The target was a bacterial transporter, possibly just one domain of it, with this sequence: MEESTPPAEAEPAAAAPAAPAQPRNPLHGVTLEAMLRALHAHYGWDGLAEQLPMRCFEHEPSLGSSLKFLRKTPWARAKVESLYLFLLREQRRAAR

The site was a mostly helical surface mixing charged and hydrophobic side chains. The binder was an antibody Fv, numbered here sequentially along each chain, which started as: VH: EVQLVQSGAEVKKPGDSLKISCKGSGYTFTGPHIGWVRQKPGKGLEWMGIIFHRTLGTRYSPSSLGQVSISVDKSISTAYLQWSSLKASDTAMYYCARGYDIENVQSTAYVLAYWGQGTLVTVSS VL: QSVLTQPPSVSAAPGQKVTISCSGSNSNLGNDLVSWYQQLPETAPKLLIYENNKRPSGIPDRFSGSKSGTSATLGITGLQTGDEADYYCGTLETLPPSVVFGTGTKVTVL

Predicted structure:
């Protein structure tokens, strides 16, 4: 019932105020695949599952299967994006 | 069938050490991510922390950090909750609980699908 | 304590419907899925609802859940005396991950 296509709350990204929703969109030009590859490289699958506890990171994880799930699951994709933004901020702080 | 069987009730004094256990069986997917939840007399549920079976990493609630230790012995599928020095305020029912083992569920280790029967710990002076 | 607020109690006659609210914030319910747990007297909690509105096997469809924004609701229709219990919502806070439970709601069947 509720399963069939949640709006992504998406905008929620969203509604989150979706609207001028993205301050200087740091995700501009970054694909979901690129985010996931970066997160996997930094955390590994087990570490990623600890940060974002989702079945796709816990049960036989792979880039392909995880992307398939994330592309159809807006709430999960939003969490991946949030963690990626956190990683970018941490990396910038460390680089200064 | 997923089962979590906890060790028996304990009556202790302040300052005593204690280690209680939670033995799991019946898993079919990932190993036991085991979380601990306490319930003080007459109060609600309070999450204490979790241990991840693959990494043995632990995560604690702010109130539990530095107060208890969560560990696992994979060879006997048993998780532990341990105090080095009990306080009277540690009197509570302690539950172990485990994340998903429901086939095809998108839920994660933090949805507590299976619960042990509880271990009552009474700490009195 | 918890940032998830529930009414302390609700009650209704057998056969009626009750709803239990769960109020949180953007850091938990606004960004995460809700689960609900039933704790019958003198027993361990039992998972009742996961992923906002899904039921584990064995949970009858008279139990339902929904979530909108930072609020969630558990509905129980066809209330039975066996439903007298405490009910808790739960969700994940992120970064770092931790579980937050609601304050609990006692359901009384009149």
């Amino acid at each position: 019932m509720e399963e069939s296509t949640p709006p992504a709350e998406a905008e929620p990204a969203a509604a989150a105020p979706a609207a001028p929703a993205q301050p200087r969109n740091p995700l501009h030009g970054v694909t979901l695949e690129a985010m996931l590859r970066a997160l996997h490289a930094h955390y590994g699958w087990d570490g990623l599952a600890e940060q974002l506890p989702m079945r796709c990171f816990e049960h036989e994880p792979s880039l392909g299967s995880s992307l398939k799930f994330l592309r159809k699951t807006p709430w999960a994709r939003a969490k991946v994006e949030s963690l990626y933004l956190f990683l970018l901020r941490e990396q910038r702080r460390a680089a200064r | 069938e997923v089962q979590l069987v906890q060790s028996g009730a304990e009556v202790k004094k302040p300052g005593d050490s204690l280690k209680i256990s939670c033995k799991g069986s019946g898993y079919t997917f990932t190993g036991p991510h085991i979380g601990w939840v306490r319930q003080k007399p007459g109060k609600g549920l309070e999450w204490m922390g979790i241990i991840f079976h693959r990494t043995l990493g632990t995560r604690y609630s702010p109130s539990s950090l530095g107060q208890v230790s969560i560990s696992v012995d994979k060879s006997i599928s048993t998780a532990y909750l341990q105090w080095s020095s009990l306080k009277a305020s540690d009197t509570a029912m302690y539950y172990c609980a485990r994340g998903y083992d429901i086939e095809n569920v998108q839920s994660t280790a933090y949805v507590l699908a299976y619960w042990g029967q509880g271990t009552l710990v009474t700490v009195s002076s | 304590q918890s940032v998830l607020t529930q009414p302390p109690s609700v009650s209704a006659a057998p056969g009626q419907k009750v709803t239990i609210s769960c109020s949180g914030s953007n850091s938990n319910l606004g960004n995460d899925l809700v689960s609900w747990y039933q704790q019958l007297p003198e027993t361990a909690p039992k998972l009742l609802i996961y992923e906002n509105n899904k039921r584990p096997s064995g949970i009858p469809d008279r139990f339902s859940g929904s979530k909108s924004g930072t609020s969630a609701t558990l509905g129980i229709t066809g209330l039975q005396t066996g439903d007298e219990a405490d009910y808790y919502c739960g969700t994940l806070e992120t970064l770092p991950p931790s579980v937050v439970f609601g304050t609990g709601t006692k359901v009384t069947v009149l």

Initially, heavy CDR-H2 faced target D46 and E50, and CDR-H3 reached target P53 and F69. The light chain met target Q51, P53, W75 and K79.

All structures and effects described here were computed, not measured. Each candidate was compared with the parent, the best design up to that point, and a substitution was carried forward only if it improved on it.

Heavy T55→V replaced a CDR-H2 threonine that lay against target D46 and E50 and hydrogen-bonded to E50. It was predicted to weaken binding sharply, and no reliable pose emerged. Valine has nearly the same shape but no hydroxyl, so the lost hydrogen bond was the likely cause.

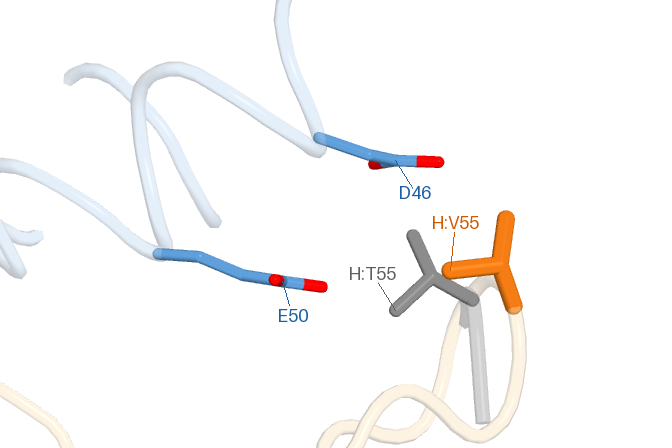
Heavy T55→V on the parent's pose beside target D46 and E50, with the old side chain gray, the new one orange and target residues blue. Only one of the repeated predictions is pictured each time, with dashes for its possible hydrogen bonds; the text follows the consensus of the predictions, so the two can differ.

In CDR-L3, light L95→I altered a leucine that only grazed target L83. Predicted binding stayed about the same. Isoleucine settled against target S82, L83 and F86, but the wider contact brought no gain, suggesting that either aliphatic shape suited this patch.

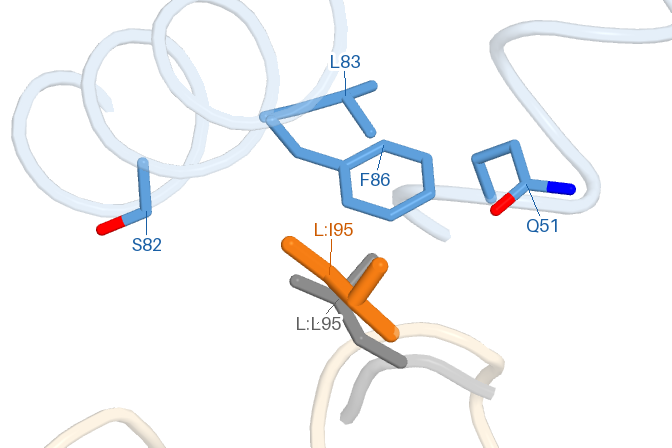
Light L95→I with target Q51, S82, L83 and F86.

Light D32→N removed the charge from a CDR-L1 aspartate that formed a salt bridge with target K79. Binding was predicted to diminish greatly, and the complex could not be placed with confidence. Since asparagine is almost the same size, the negative charge was probably what mattered.

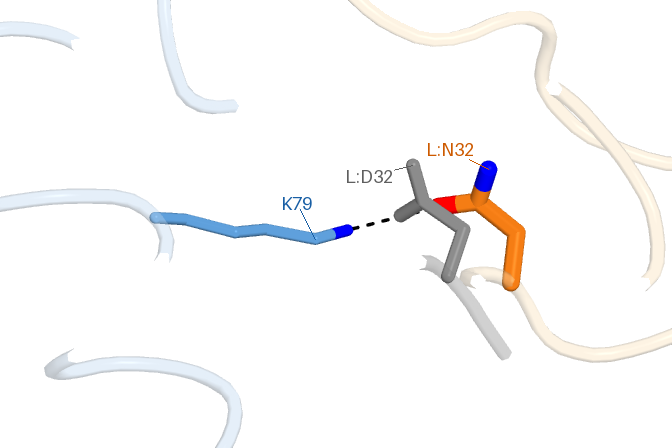
Light D32→N with target K79.

Heavy R59→H shortened a CDR-H2 side chain that brushed target E50 and Q51. The substitution was predicted to leave binding essentially unchanged. Histidine made the same marginal contacts, so arginine's charge apparently contributed little in this parent.

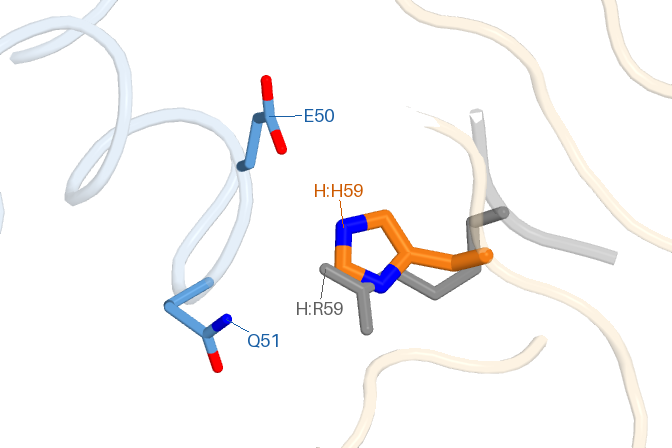
Heavy R59→H with target E50 and Q51.

Light D32→Y put an aromatic ring in place of the aspartate paired with target K79. A large weakening of binding was predicted, with no dependable pose. A ring can lie against a lysine, but here it apparently could not replace the salt bridge.

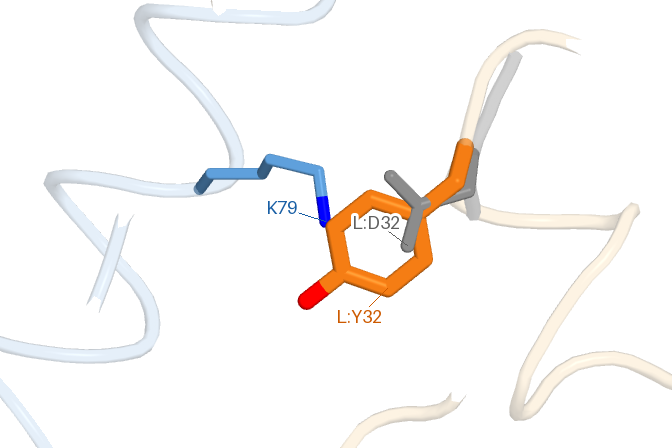
Light D32→Y on the parent's pose beside target K79.

Heavy T108→F enlarged a CDR-H3 residue in faint contact with target P53 and E58. Predicted binding held steady. The pose shifted, the ring rested on target E58, and heavy H33 gained a hydrogen bond to that glutamate. These contacts did not explain the lack of benefit.

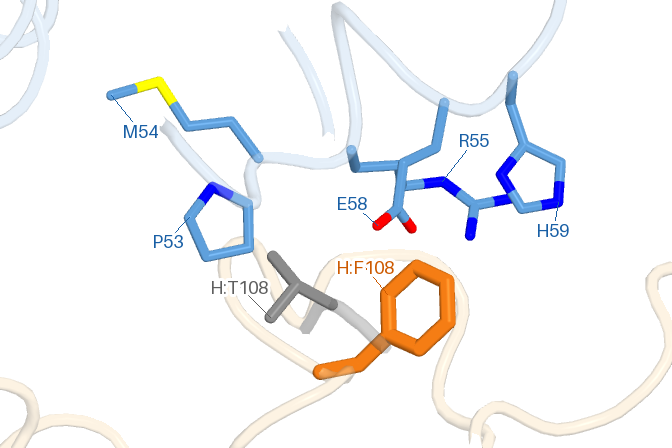
Heavy T108→F with target P53, M54, R55, E58 and H59.

The CDR-L1 leucine replaced by light L33→Y sat against target W75. This candidate was predicted to diminish binding and had no well-defined pose. The larger, more polar tyrosine may have fitted the tryptophan less well.

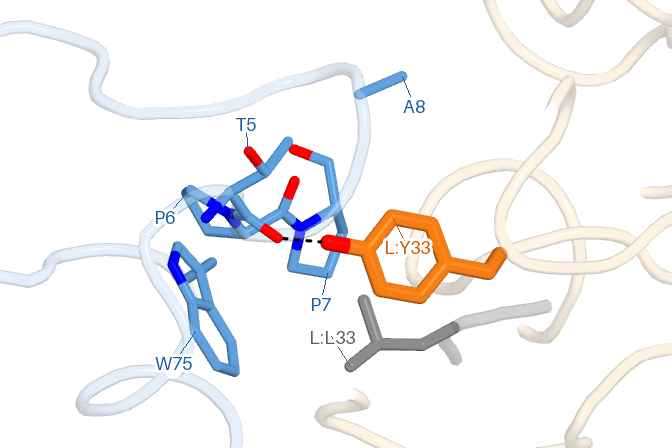
Light L33→Y with target W75 and the N-terminal residues T5, P6, P7 and A8.

Heavy R59→S trimmed the arginine at the edge of target E50 and Q51 to a small polar group. It had no appreciable effect on predicted binding. The pose moved and serine made no lasting contact, again suggesting that this parent depended little on the position.

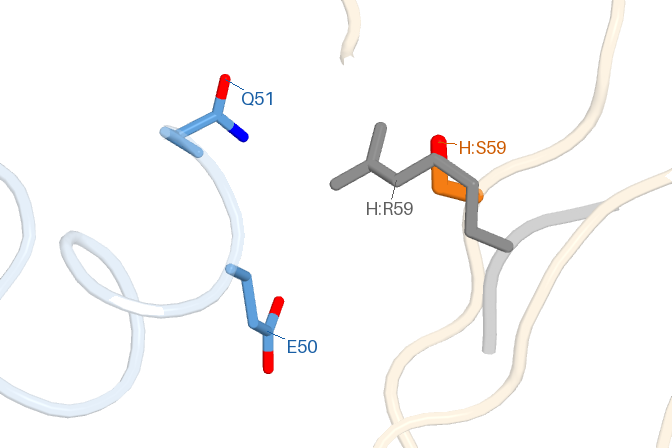
Heavy R59→S with target E50 and Q51.

Light L33→M exchanged the leucine on target W75 for a flexible, unbranched side chain. The model predicted weaker binding and gave no trustworthy pose. Taken with the tyrosine result, this suggested that leucine's compact, branched shape mattered beyond hydrophobicity alone.

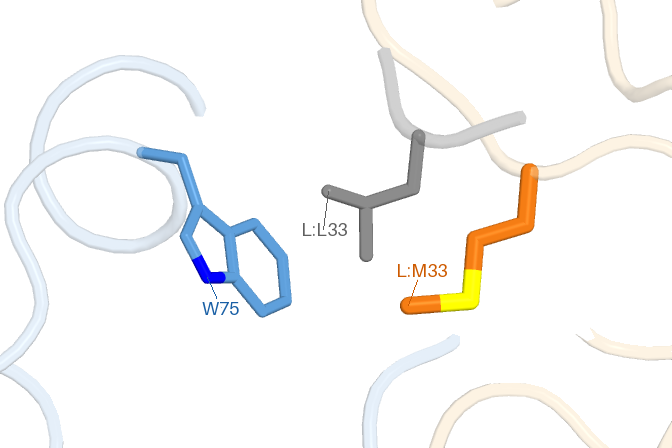
Light L33→M with target W75.

Heavy I102→D introduced an acid into CDR-H3, where isoleucine had only skimmed target R55. It was predicted to boost binding and became the parent. The aspartate also stayed at the fringe of R55, but the pose shifted: heavy H33 hydrogen-bonded to target E58, and heavy T108 closed against target R55 and E58. Longer-range attraction to the arginine or a change in loop shape may have helped. The H33 bond alone was an unlikely explanation, having appeared with heavy T108→F without benefit.

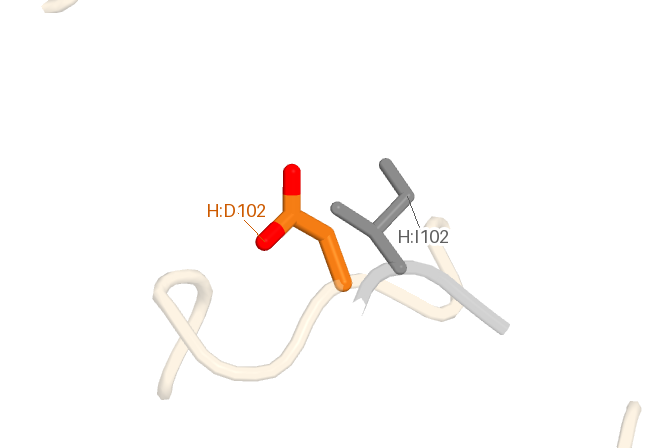
Heavy I102→D, with no target residue close enough to be drawn.

Heavy Q106→K changed a CDR-H3 glutamine that now lay against target F69 and W75 and shared a backbone-to-backbone hydrogen bond with target R55. Binding was predicted to weaken severely, and the pose became uncertain. Lysine keeps the same backbone groups, so the likelier problem was a positive charge close to R55 and against an aromatic surface that had suited the neutral amide.

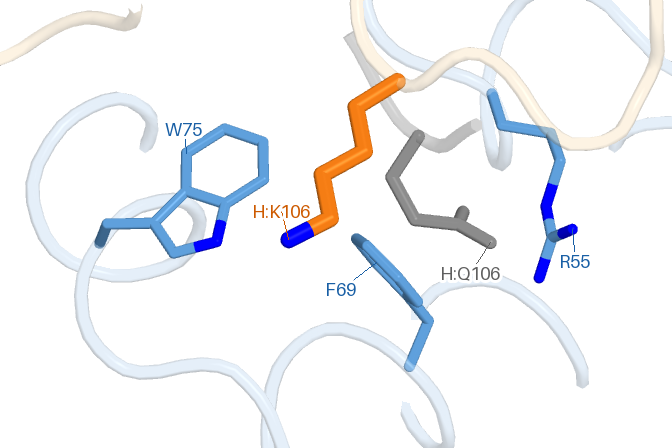
Heavy Q106→K with target R55, F69 and W75.

Light D32→Q substituted a longer, neutral amide for the aspartate that touched target K79 and formed a salt bridge with it. This was predicted to diminish binding. Glutamine found no stable partner, and the pose shifted. Heavy E103 moved against target R55, but heavy Q106 lost its R55 hydrogen bond and F69 contact, and light L33 left target W75. All three replacements at light 32 lacked the charge, which pointed to the salt bridge as an anchor for the surrounding interface.

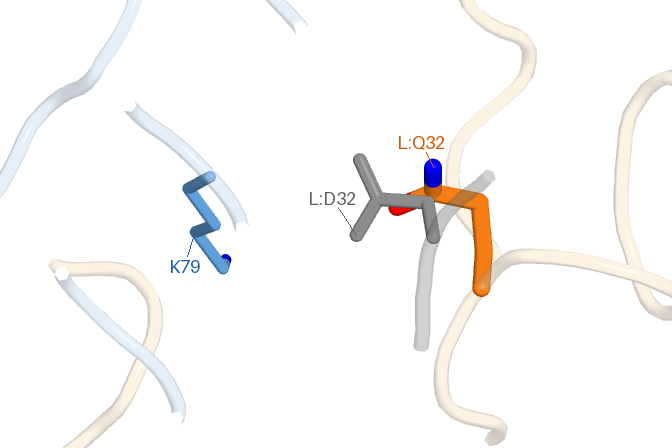
Light D32→Q with target K79.

Light P97→L replaced a CDR-L3 proline resting on target Q51. The candidate was predicted to strengthen binding and took over as parent. In a shifted pose, leucine lay against target P53, while heavy Y110 lost its contact with that residue. Light T94 also gained contact and a hydrogen bond with target K79. Leucine probably offered P53 a good nonpolar partner, although freeing the loop from proline's constraint may have contributed.

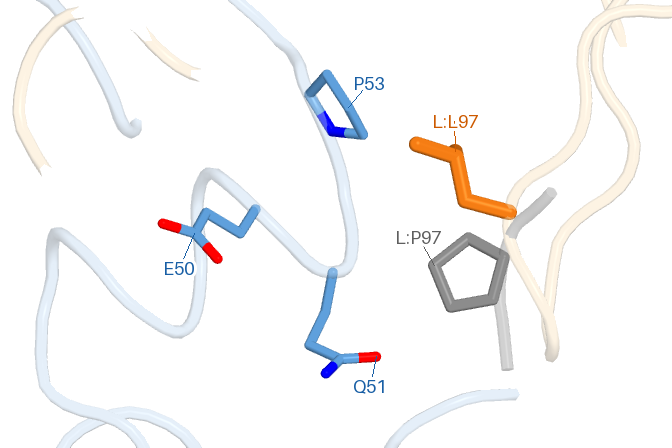
Light P97→L with target E50, Q51 and P53.

Heavy G57→S added a hydroxyl to CDR-H2, where glycine had scarcely reached target E50. Binding was predicted to remain much as it was. Serine did hydrogen-bond to E50, but a further bond to a glutamate may have done little more than replace one with water.

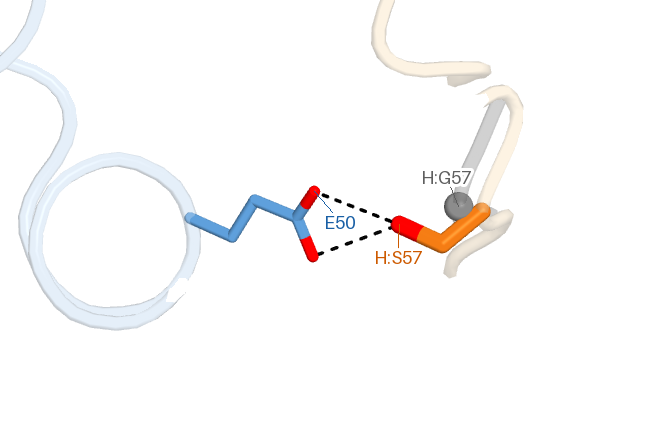
Heavy G57→S with target E50.

Heavy Y110→D swapped a CDR-H3 tyrosine, by then without a consistent target contact, for a small acid. A boost in binding was predicted, and the substitution was kept. Aspartate had no consistent contact either. Heavy F52 and light L92 gained contact with target P53, while light T94 lost its interactions with target K79. The benefit seemed indirect, perhaps because removing the ring let other residues close around P53.

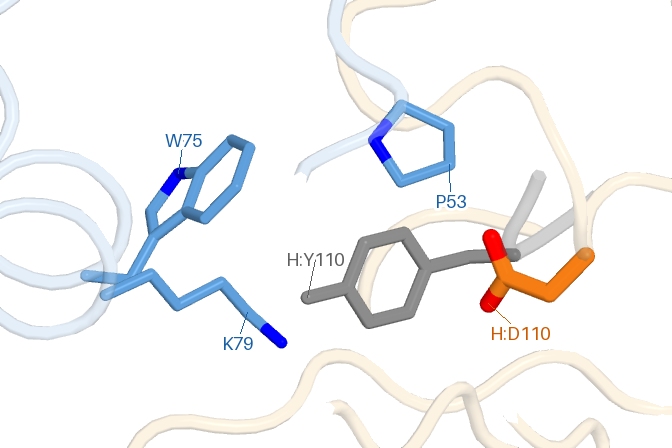
Heavy Y110→D with target P53, W75 and K79.

Heavy H53→R altered a CDR-H2 histidine that had no regular partner on the target. Predicted binding was largely unaffected. Arginine found no partner either, so its charge was probably poorly placed to use the target's acidic residues.

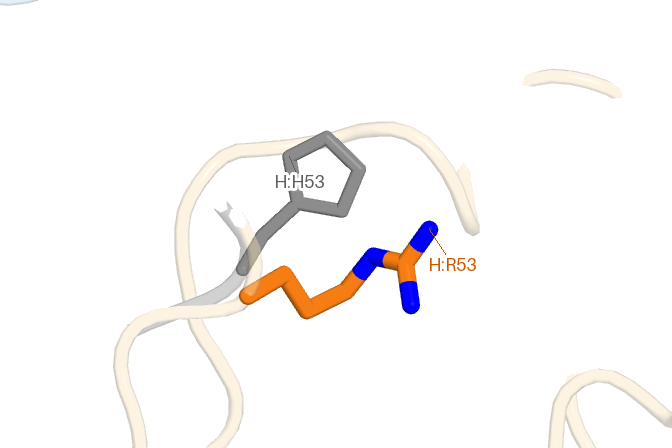
Heavy H53→R, with no target residue near enough to be drawn.

Heavy R54→K exchanged one base for another at a CDR-H2 position that touched target D46 and formed a salt bridge with it. The predicted effect on binding was neutral. Lysine preserved both interactions, suggesting that either positive side chain could serve.

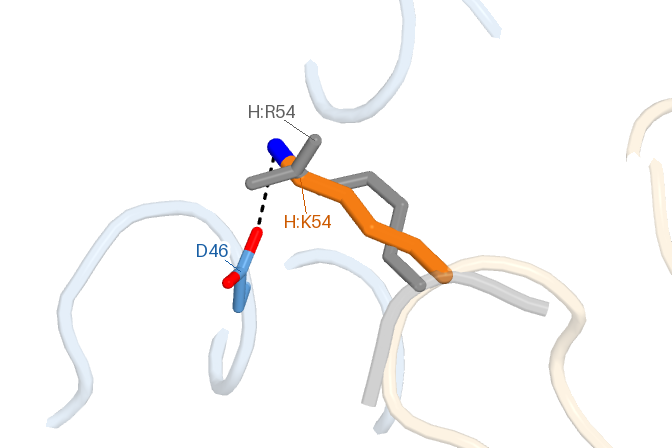
Heavy R54→K with target D46.

The best design carried heavy I102→D/Y110→D and light P97→L. It had a confidently modelled interface and was predicted to bind far more strongly than the starting Fv. Its sequence was: VH: EVQLVQSGAEVKKPGDSLKISCKGSGYTFTGPHIGWVRQKPGKGLEWMGIIFHRTLGTRYSPSSLGQVSISVDKSISTAYLQWSSLKASDTAMYYCARGYDDENVQSTADVLAYWGQGTLVTVSS VL: QSVLTQPPSVSAAPGQKVTISCSGSNSNLGNDLVSWYQQLPETAPKLLIYENNKRPSGIPDRFSGSKSGTSATLGITGLQTGDEADYYCGTLETLPLSVVFGTGTKVTVL

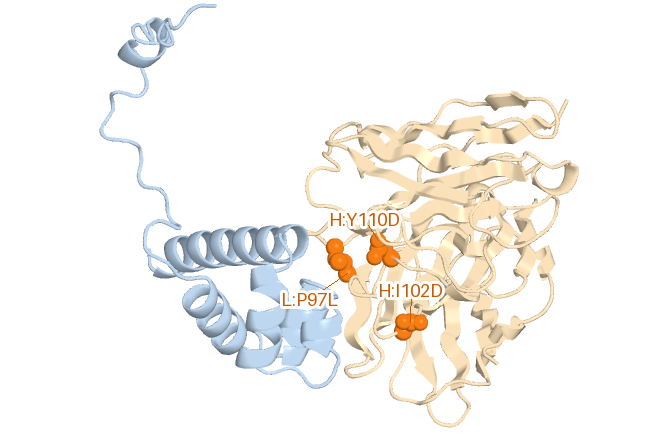
The final complex, with the target pale blue, the binder pale orange and side chains that differ from the start as orange spheres.

Overall, the predictions favored an acid at light 32 for target K79, a hydroxyl at heavy 55 for target E50, leucine at light 33 for target W75, and neutral glutamine at heavy 106 against target F69 and W75. They also favored nonpolar cover for target P53, supplied in the best design by light L97 and L92 and heavy F52 and A109. Aspartate was preferred at heavy 102 and 110, apparently for indirect reasons.

In that design, heavy D101 paired with target R55, heavy H33 and T108 hydrogen-bonded to target E58, and heavy R59 paired with target E50, although their importance in this pose was not tested. Either arginine or lysine at heavy 54 suited target D46, and either leucine or isoleucine at light 95 suited the patch around target L83.

The predictions argued against neutralizing light 32, removing the hydroxyl at heavy 55, putting tyrosine or methionine at light 33, or placing a positive charge at heavy 106. Added contacts at heavy 57 and 108 did not by themselves improve predicted binding.